# Varying an antibody against Cell adhesion molecule 4

The target was the Ig-like C2-type domain of human Cell adhesion molecule 4.

Target sequence: PTARIHASQAVVREGDTLVLTCAVTGNPRPNQIRWNRGNESLPERAEAVGETLTLPGLVSADNGTYTCEASNKHGHARALYVLV

Starting antibody Fv: VH: QVQLTESGPGLVAPSQSLSITCTVSGFSLNDRSFHWVRQPPGKGLEWLVVIFRLGSEDYNSALKSRLSISKDNSKSQVFLKMNSLQTDDTAMYYCARNLSMDYWGQGTTLTVSS VL: DIELTQSPATLSVTPGDSVSLSCRASQSIHNNLHWYQQKSHESPRLLIKYAKVLASGIPSRFSGSGSGTDFTLSINSVETEDFGMYFCQQANTAPYTFGGGTKLEIK

The predicted pose of the binder on its target:
């Protein structure tokens, strides 16, 4: 399987809401997506709904590396997005 | 399937208190935020309160002294409590999930009348 | 509180017309604006989140634009099922206020 993260906007400012989409492929196609931020918990206001992670009203404390992980019976895929 | 269902007393006398319950299925309460929104008959929408997944709460400041929100993860239920009810609290009451409110319940009507 | 002003209050159109609905915020809300549709006797339905992102299951004839204080919901080629009320909501700062609505009705 493969995974790639697309962001709703290339340039983000404090106060903006950013939506990340985990685009997955595979046979069978993965249907369980997990979102993480390294060894930290996701921000409390973050909302993970299926293939999307919403980061509402960005503040500097939200910076970090976000990962999506998808798997099927043949393996695992992950993708990273660095928010600065 | 994601489903939210509101239930409440229907009719309440002025000055009393009420509790409205949102029963949730299809996902864990710990994964989402929940909102209460009301709509008086024939009028627009008024946001009341949110509880976020880790327990933080924000209130409509105009109503904060009369409102509380809570949840019971083991029952998959979110609660709205309101005190000191008046006739202008008559409305349809909705629960909705997430800050973008991607799912709404069907609503429950509250009528405050003598 | 942040006020949202929707205009026009009523918009009368023929199916097939393309329309734009306006929502203006009293101060900047960045992209933290959502659009909802509400038909008679139904719960609101999310159409557009965060100004521009189409909600799941919503037809592509709906689109959103704007940032800061001025926002637009566009419907390309209105269909008969699109008639009803449209509300915007800001999600920037509590209380997360709604606009007064625009009624889209058949001409």

Every structure and effect described here came from computational prediction, not measurement.

## The heavy-chain loops at Glu44 and Glu47

The first variant combined H:Leu54→Phe and H:Leu99→Ile (H: and L: mark the antibody's heavy and light chains, each numbered sequentially; target residues have no prefix). H:Leu54 lay against Glu44 and H:Leu99 against Pro56, while their backbones hydrogen-bonded to Glu44 and Glu47, respectively. Relative to the starting design, the pair was predicted to bind worse. H:Ile99 kept its contacts and also leaned on Glu47, but H:Phe54 lost its backbone bond. The ring may have fitted poorly, though neither mutation was tested alone.

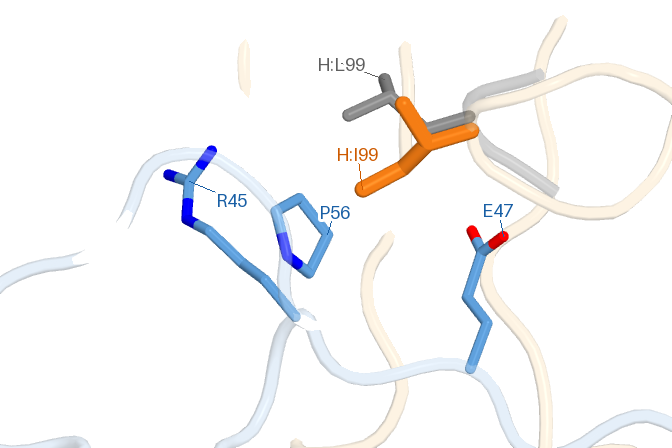
H:Leu99→Ile near Arg45, Glu47 and Pro56, with the old side chain in gray, the new one in orange and target residues in blue. These views use one predicted model apiece and draw its polar contacts as dashes; only those that persist from model to model count as bonds in the text.

H:Leu54→His and H:Ser56→Lys both changed residues facing Glu44, which H:Ser56 bonded through backbone and side chain. The computed outcome was negative for binding. Both new residues touched Glu44 without hydrogen-bonding to it, and H:Gly55 lost its bond too. Lysine formed no salt bridge despite the nearby acid.

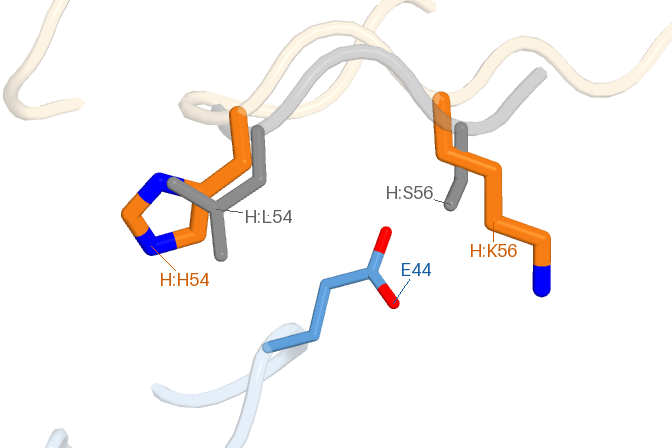
H:Leu54→His and H:Ser56→Lys beside Glu44.

## The light chain at Gly15 and Thr17

L:Asn32→Tyr replaced a small amide that hydrogen-bonded to Thr17 and the Gly15 backbone. It left the predicted hold on the target looser. Tyrosine bonded to Ser8, Gln9 and the Thr17 backbone and reached Val19, but the antibody repositioned and H:Arg53 lost contacts at Leu42 and Glu44. The larger side chain probably could not fit without disturbing the rest of the interface.

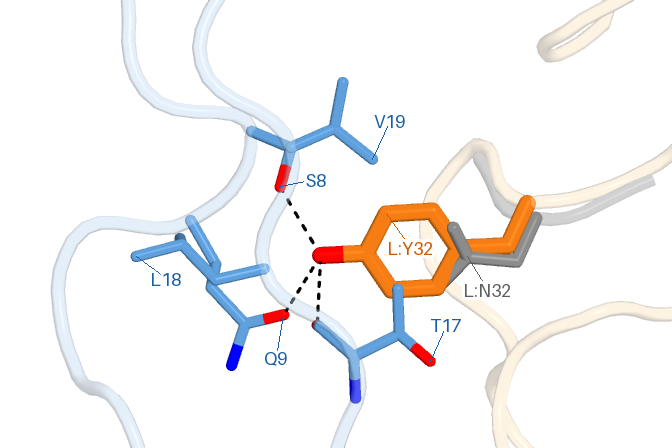
L:Asn32→Tyr near Ser8, Gln9, Thr17 and Val19, with the old binder laid onto the new pose.

## The heavy chain along Leu42 to Val49

H:Arg53→Asp reversed the charge of a residue that hydrogen-bonded to the backbone of Leu42, Pro43 and Glu44. As for its effect, the antibody was expected to bind about as well as before. Aspartate only grazed Glu44, but the antibody settled differently, forming a salt bridge from H:Asp58 to Arg45 and a bond from L:His30 to Gln9. These may have offset the loss.

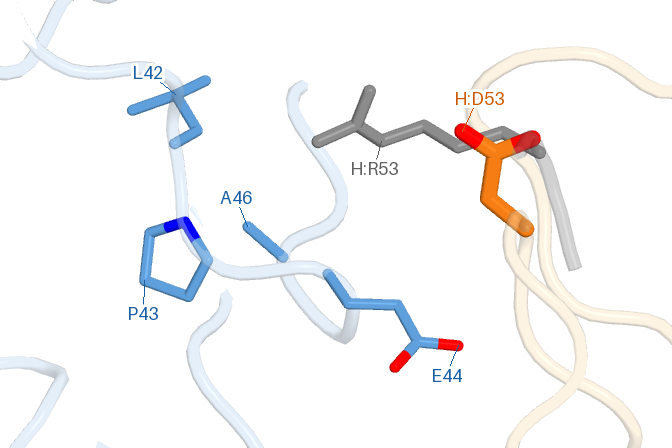
H:Arg53→Asp beside Leu42, Pro43, Glu44 and Ala46.

H:Phe52→Asp and H:Leu54→Ser removed hydrophobic side chains that rested on Glu44 and, for the phenylalanine, Arg45. In a word, the prediction was neutral. H:Asp52 made no lasting contact, H:Ser54 hardly reached Glu44, and several neighboring hydrogen bonds disappeared while H:Arg53 found the Ala46 backbone. The original side chains were apparently dispensable at this stage.

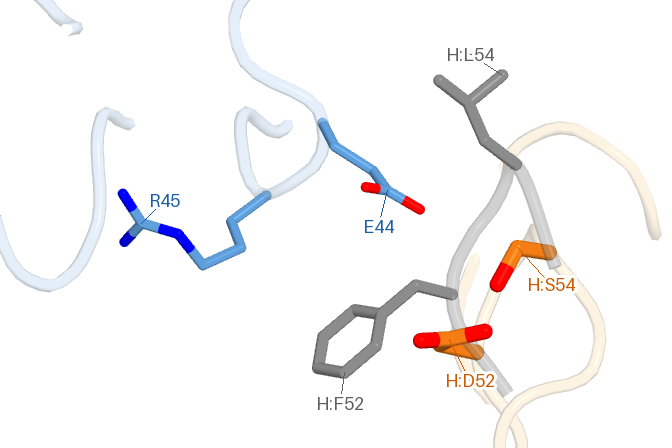
H:Phe52→Asp and H:Leu54→Ser near Glu44 and Arg45.

H:Arg32→Lys changed a residue bonded to the Ala48 backbone. With this mutation, the modelled antibody held the target about as firmly. Lysine made the same bond, suggesting that either long, basic donor could do the job.

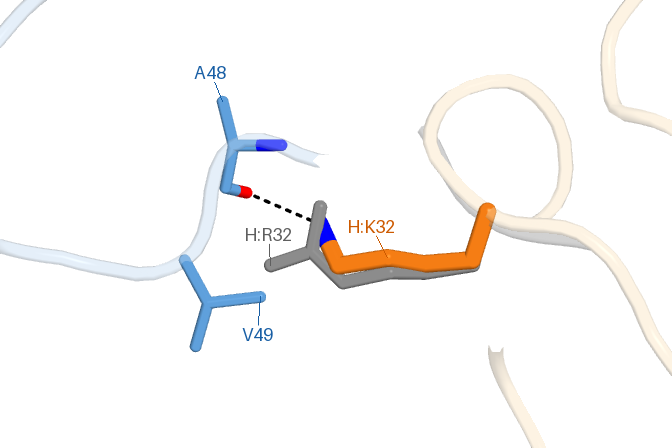
H:Arg32→Lys beside Ala48 and Val49.

H:Leu54→Lys and H:Ser56→Lys returned to the pair that hydrogen-bonded to Glu44. Relative to the working design, still the starting sequence, predicted binding was about the same. H:Lys54 lay against Glu44, H:Lys56 only brushed it, and the bonds from positions 54 to 56 were lost. Those bonds also vanished in the earlier histidine variant, which differed only at H:54, so the ring there seems a likelier cause of that setback than the missing bonds.

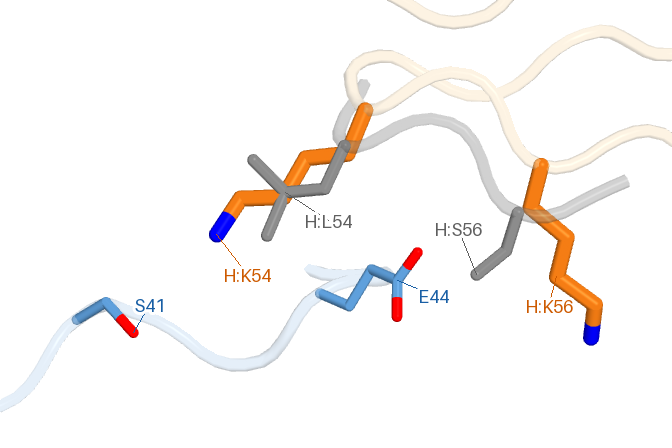
H:Leu54→Lys and H:Ser56→Lys near Ser41 and Glu44.

H:Ser100→Lys and H:Asp102→Tyr altered residues that only skimmed Glu47 and Val49, respectively. The computed result was flat for binding. Lysine had a faint contact with Val49, and tyrosine had nothing persistent. The antibody moved, gaining heavy-chain contacts at Arg45, Ala46 and Pro56 while losing light-chain ones at Gly15 and Thr17, perhaps an even trade.

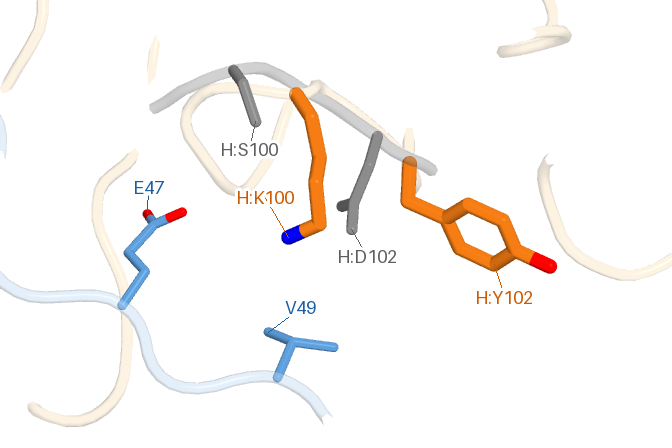
H:Ser100→Lys and H:Asp102→Tyr near Glu47 and Val49.

H:Phe52→Asp and H:Gly55→Asn replaced the ring against Glu44 and Arg45 and a glycine whose backbone bonded to Glu44. Together they left the predicted hold about as it was. Neither new residue engaged the target consistently, and H:Arg53 exchanged its bonds to Leu42 and Pro43 for one to Ala46. New light-chain contacts at Asp16 and Val19 may have compensated.

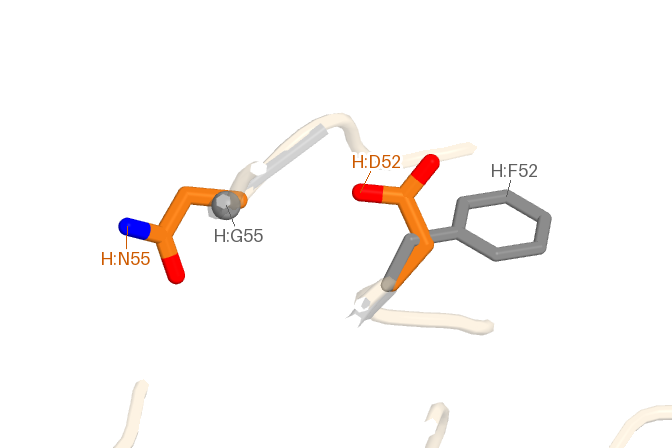
H:Phe52→Asp and H:Gly55→Asn, with the old binder laid onto the new pose and no target residue close enough to draw.

H:Leu99→Tyr enlarged the residue that touched Pro56 and bonded to Glu47 through its backbone. The antibody ended up with much the same predicted binding. Tyrosine kept the Pro56 contact but lost the bond. H:Ser100 took over from H:Ser33 in bonding to Glu47, and H:Asp58 paired with Arg45, so the surrounding loops seemed able to absorb the change.

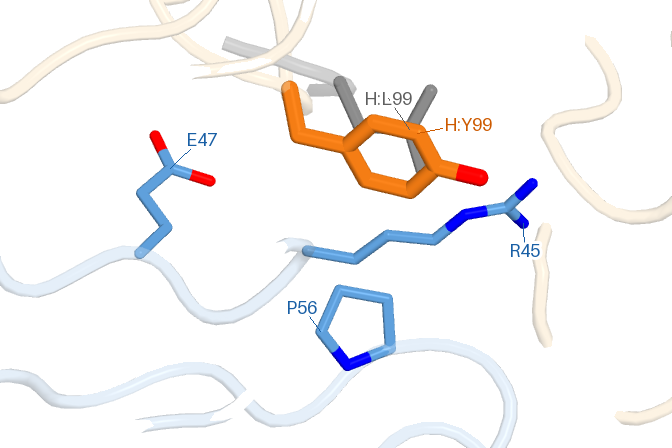
H:Leu99→Tyr near Arg45, Glu47 and Pro56.

H:Phe52→Ile swapped the ring resting on Glu44 and Arg45 for a branched aliphatic side chain. Summed up in a word, the prediction was better, and this became the working design. Isoleucine touched only Arg45, which now formed a salt bridge with H:Asp58, while H:Arg32 and H:Arg53 rearranged their contacts. A better fit around Arg45 is plausible, but the bridge had also appeared in neutral variants and cannot explain the gain alone.

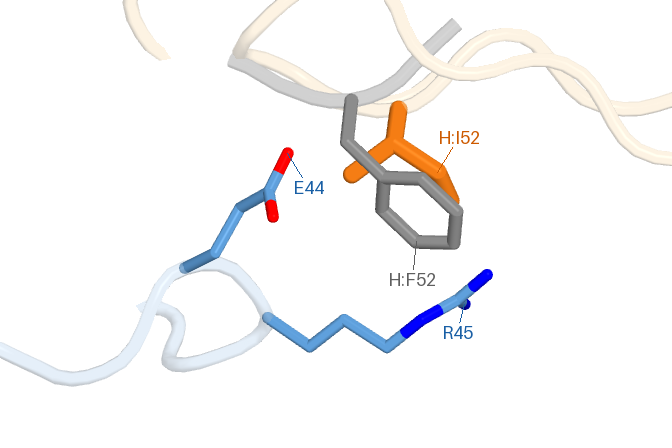
H:Phe52→Ile beside Glu44 and Arg45.

H:Asn98→Gly removed a side chain that lay against Glu47. With it gone, the antibody was predicted to hold on about as firmly as the working design, so asparagine stayed. Glycine hardly touched Glu47, but H:Arg32 formed a salt bridge to that acid and H:Leu99 reached Thr54, possibly making up the difference.

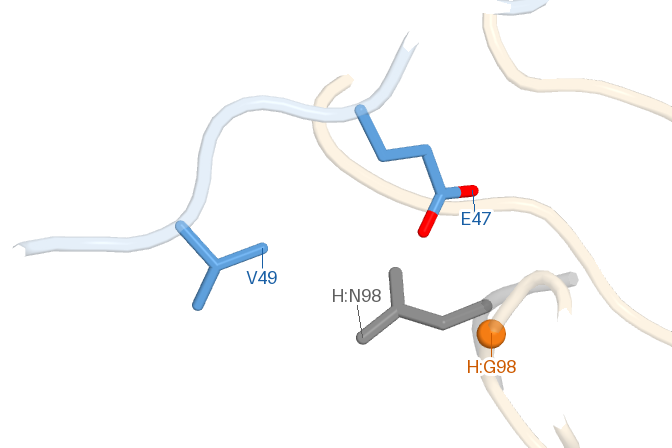
H:Asn98→Gly near Glu47 and Val49.

## The Arg45 patch and the strands beside it

H:Ile52→Trp and H:Glu57→Lys changed the residue against Arg45 and another with no consistent target contact. Relative to the working design, the pair was predicted to bind better, and both were carried forward. The antibody shifted, tryptophan spanned Glu44, Arg45 and Pro56, and the backbones of H:Leu54 and H:Gly55 bonded to Glu44 again. H:Lys57 only grazed Arg45. The broad indole offers an appealing explanation, but the charge reversal may also have contributed.

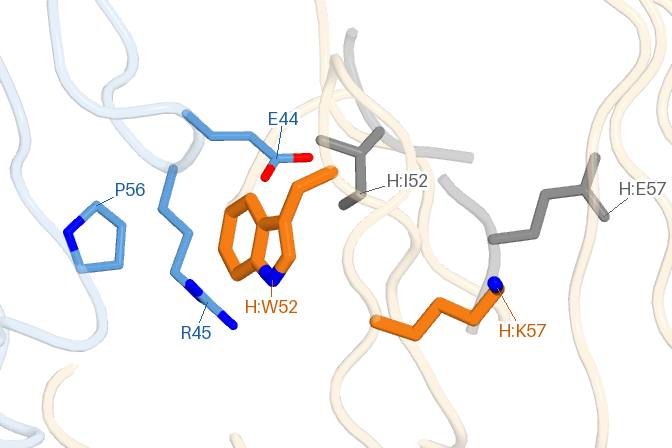
H:Ile52→Trp and H:Glu57→Lys near Glu44, Arg45 and Pro56.

H:Trp52→Arg and L:Tyr50→Val replaced that indole and a tyrosine that covered Val19, Thr52 and Thr54 and hydrogen-bonded to Thr54. Against the working design, the computed outcome was strongly negative for binding. H:Arg52 put a positive charge next to Arg45, and L:Val50 reached only Thr17 and Val19. The antibody moved, losing the H:Asp58 salt bridge and the contacts from H:52 and H:Leu99 to Pro56. Charge repulsion and lost aromatic surface could both have mattered.

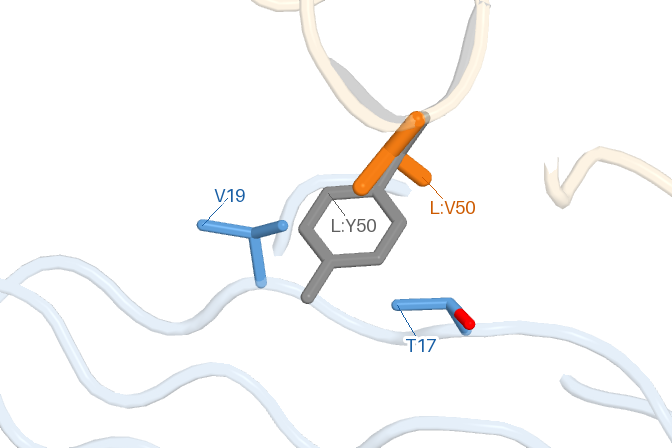
L:Tyr50→Val near Thr17 and Val19, with the old binder laid onto the new pose.

## The light chain from Ser8 to Thr17

L:Asn32→Gln lengthened a side chain that now nestled against Thr17 and bonded to its backbone. It left the modelled hold looser than in the working design. Glutamine still touched Thr17, but its hydrogen bond went to Ser8 instead. As with tyrosine, a longer residue seemed to suit this spot less well than asparagine.

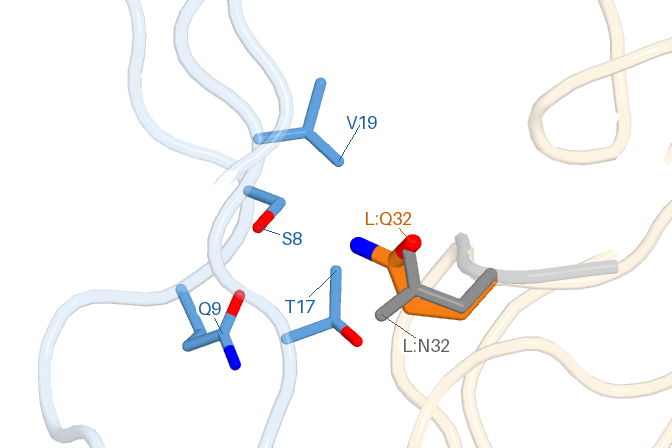
L:Asn32→Gln among Ser8, Gln9, Thr17 and Val19.

L:Asn92→Gln and L:Thr93→Arg changed neighbors that both hydrogen-bonded to Asp16, with the L:Asn92 backbone also bonding to Thr17. As for this pair, the antibody was expected to bind better, and both were kept. L:Gln92 preserved the backbone bonds and reached Gln9. L:Arg93 formed a salt bridge with Asp16, bonded to the Glu14 backbone and lay against Gly15. These gains presumably outweighed its closeness to the positive Arg13, although the two mutations were not separated.

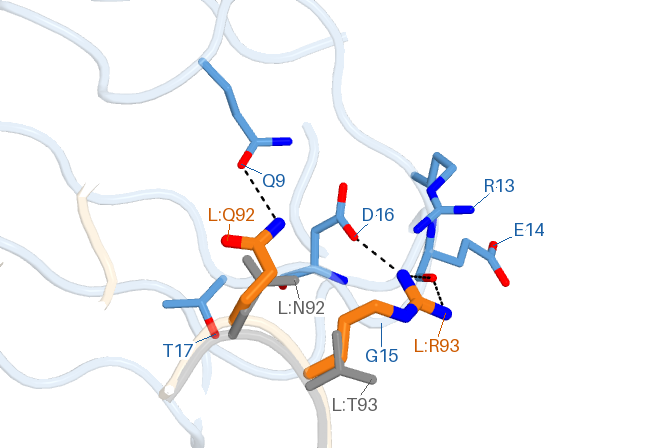
L:Asn92→Gln and L:Thr93→Arg near Gln9, Arg13, Glu14, Gly15, Asp16 and Thr17.

## What the target wants from a binder

The best design overall carried H:Phe52→Trp, H:Glu57→Lys, L:Asn92→Gln and L:Thr93→Arg. It was predicted to bind far better than the starting antibody, with a confidently modelled interface.

Final sequence: VH: QVQLTESGPGLVAPSQSLSITCTVSGFSLNDRSFHWVRQPPGKGLEWLVVIWRLGSKDYNSALKSRLSISKDNSKSQVFLKMNSLQTDDTAMYYCARNLSMDYWGQGTTLTVSS VL: DIELTQSPATLSVTPGDSVSLSCRASQSIHNNLHWYQQKSHESPRLLIKYAKVLASGIPSRFSGSGSGTDFTLSINSVETEDFGMYFCQQAQRAPYTFGGGTKLEIK

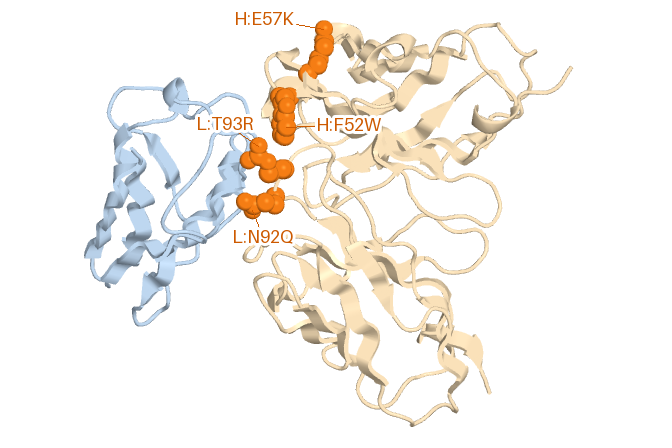
The whole final complex, with the target in pale blue, the binder in pale orange and side chains that differ from the start as orange spheres.

On the heavy chain, the predictions favored a hydrophobic residue at H:52, with the best design using tryptophan across Glu44, Arg45 and Pro56, alongside H:Lys57 and an H:Asp58 salt bridge to Arg45. Positions H:53 to H:56 hydrogen-bonded around Glu44, and H:Ser33 and H:Leu99 bonded to Glu47. Many of these bonds could be traded away at little predicted cost, but adding lysines near Glu44 brought no gain.

On the light chain, the predictions favored a short amide at L:32 and backbone bonds from L:91 and L:92, all meeting Thr17. They also favored glutamine at L:92 reaching Gln9 together with arginine at L:93 pairing with Asp16, and retaining the tyrosine at L:50 over Val19, Thr52 and Thr54.

The clearest thing to avoid was a longer side chain at L:32. Rings at H:54, arginine at H:52 and valine at L:50 also appeared in designs predicted to bind worse, though always alongside another mutation.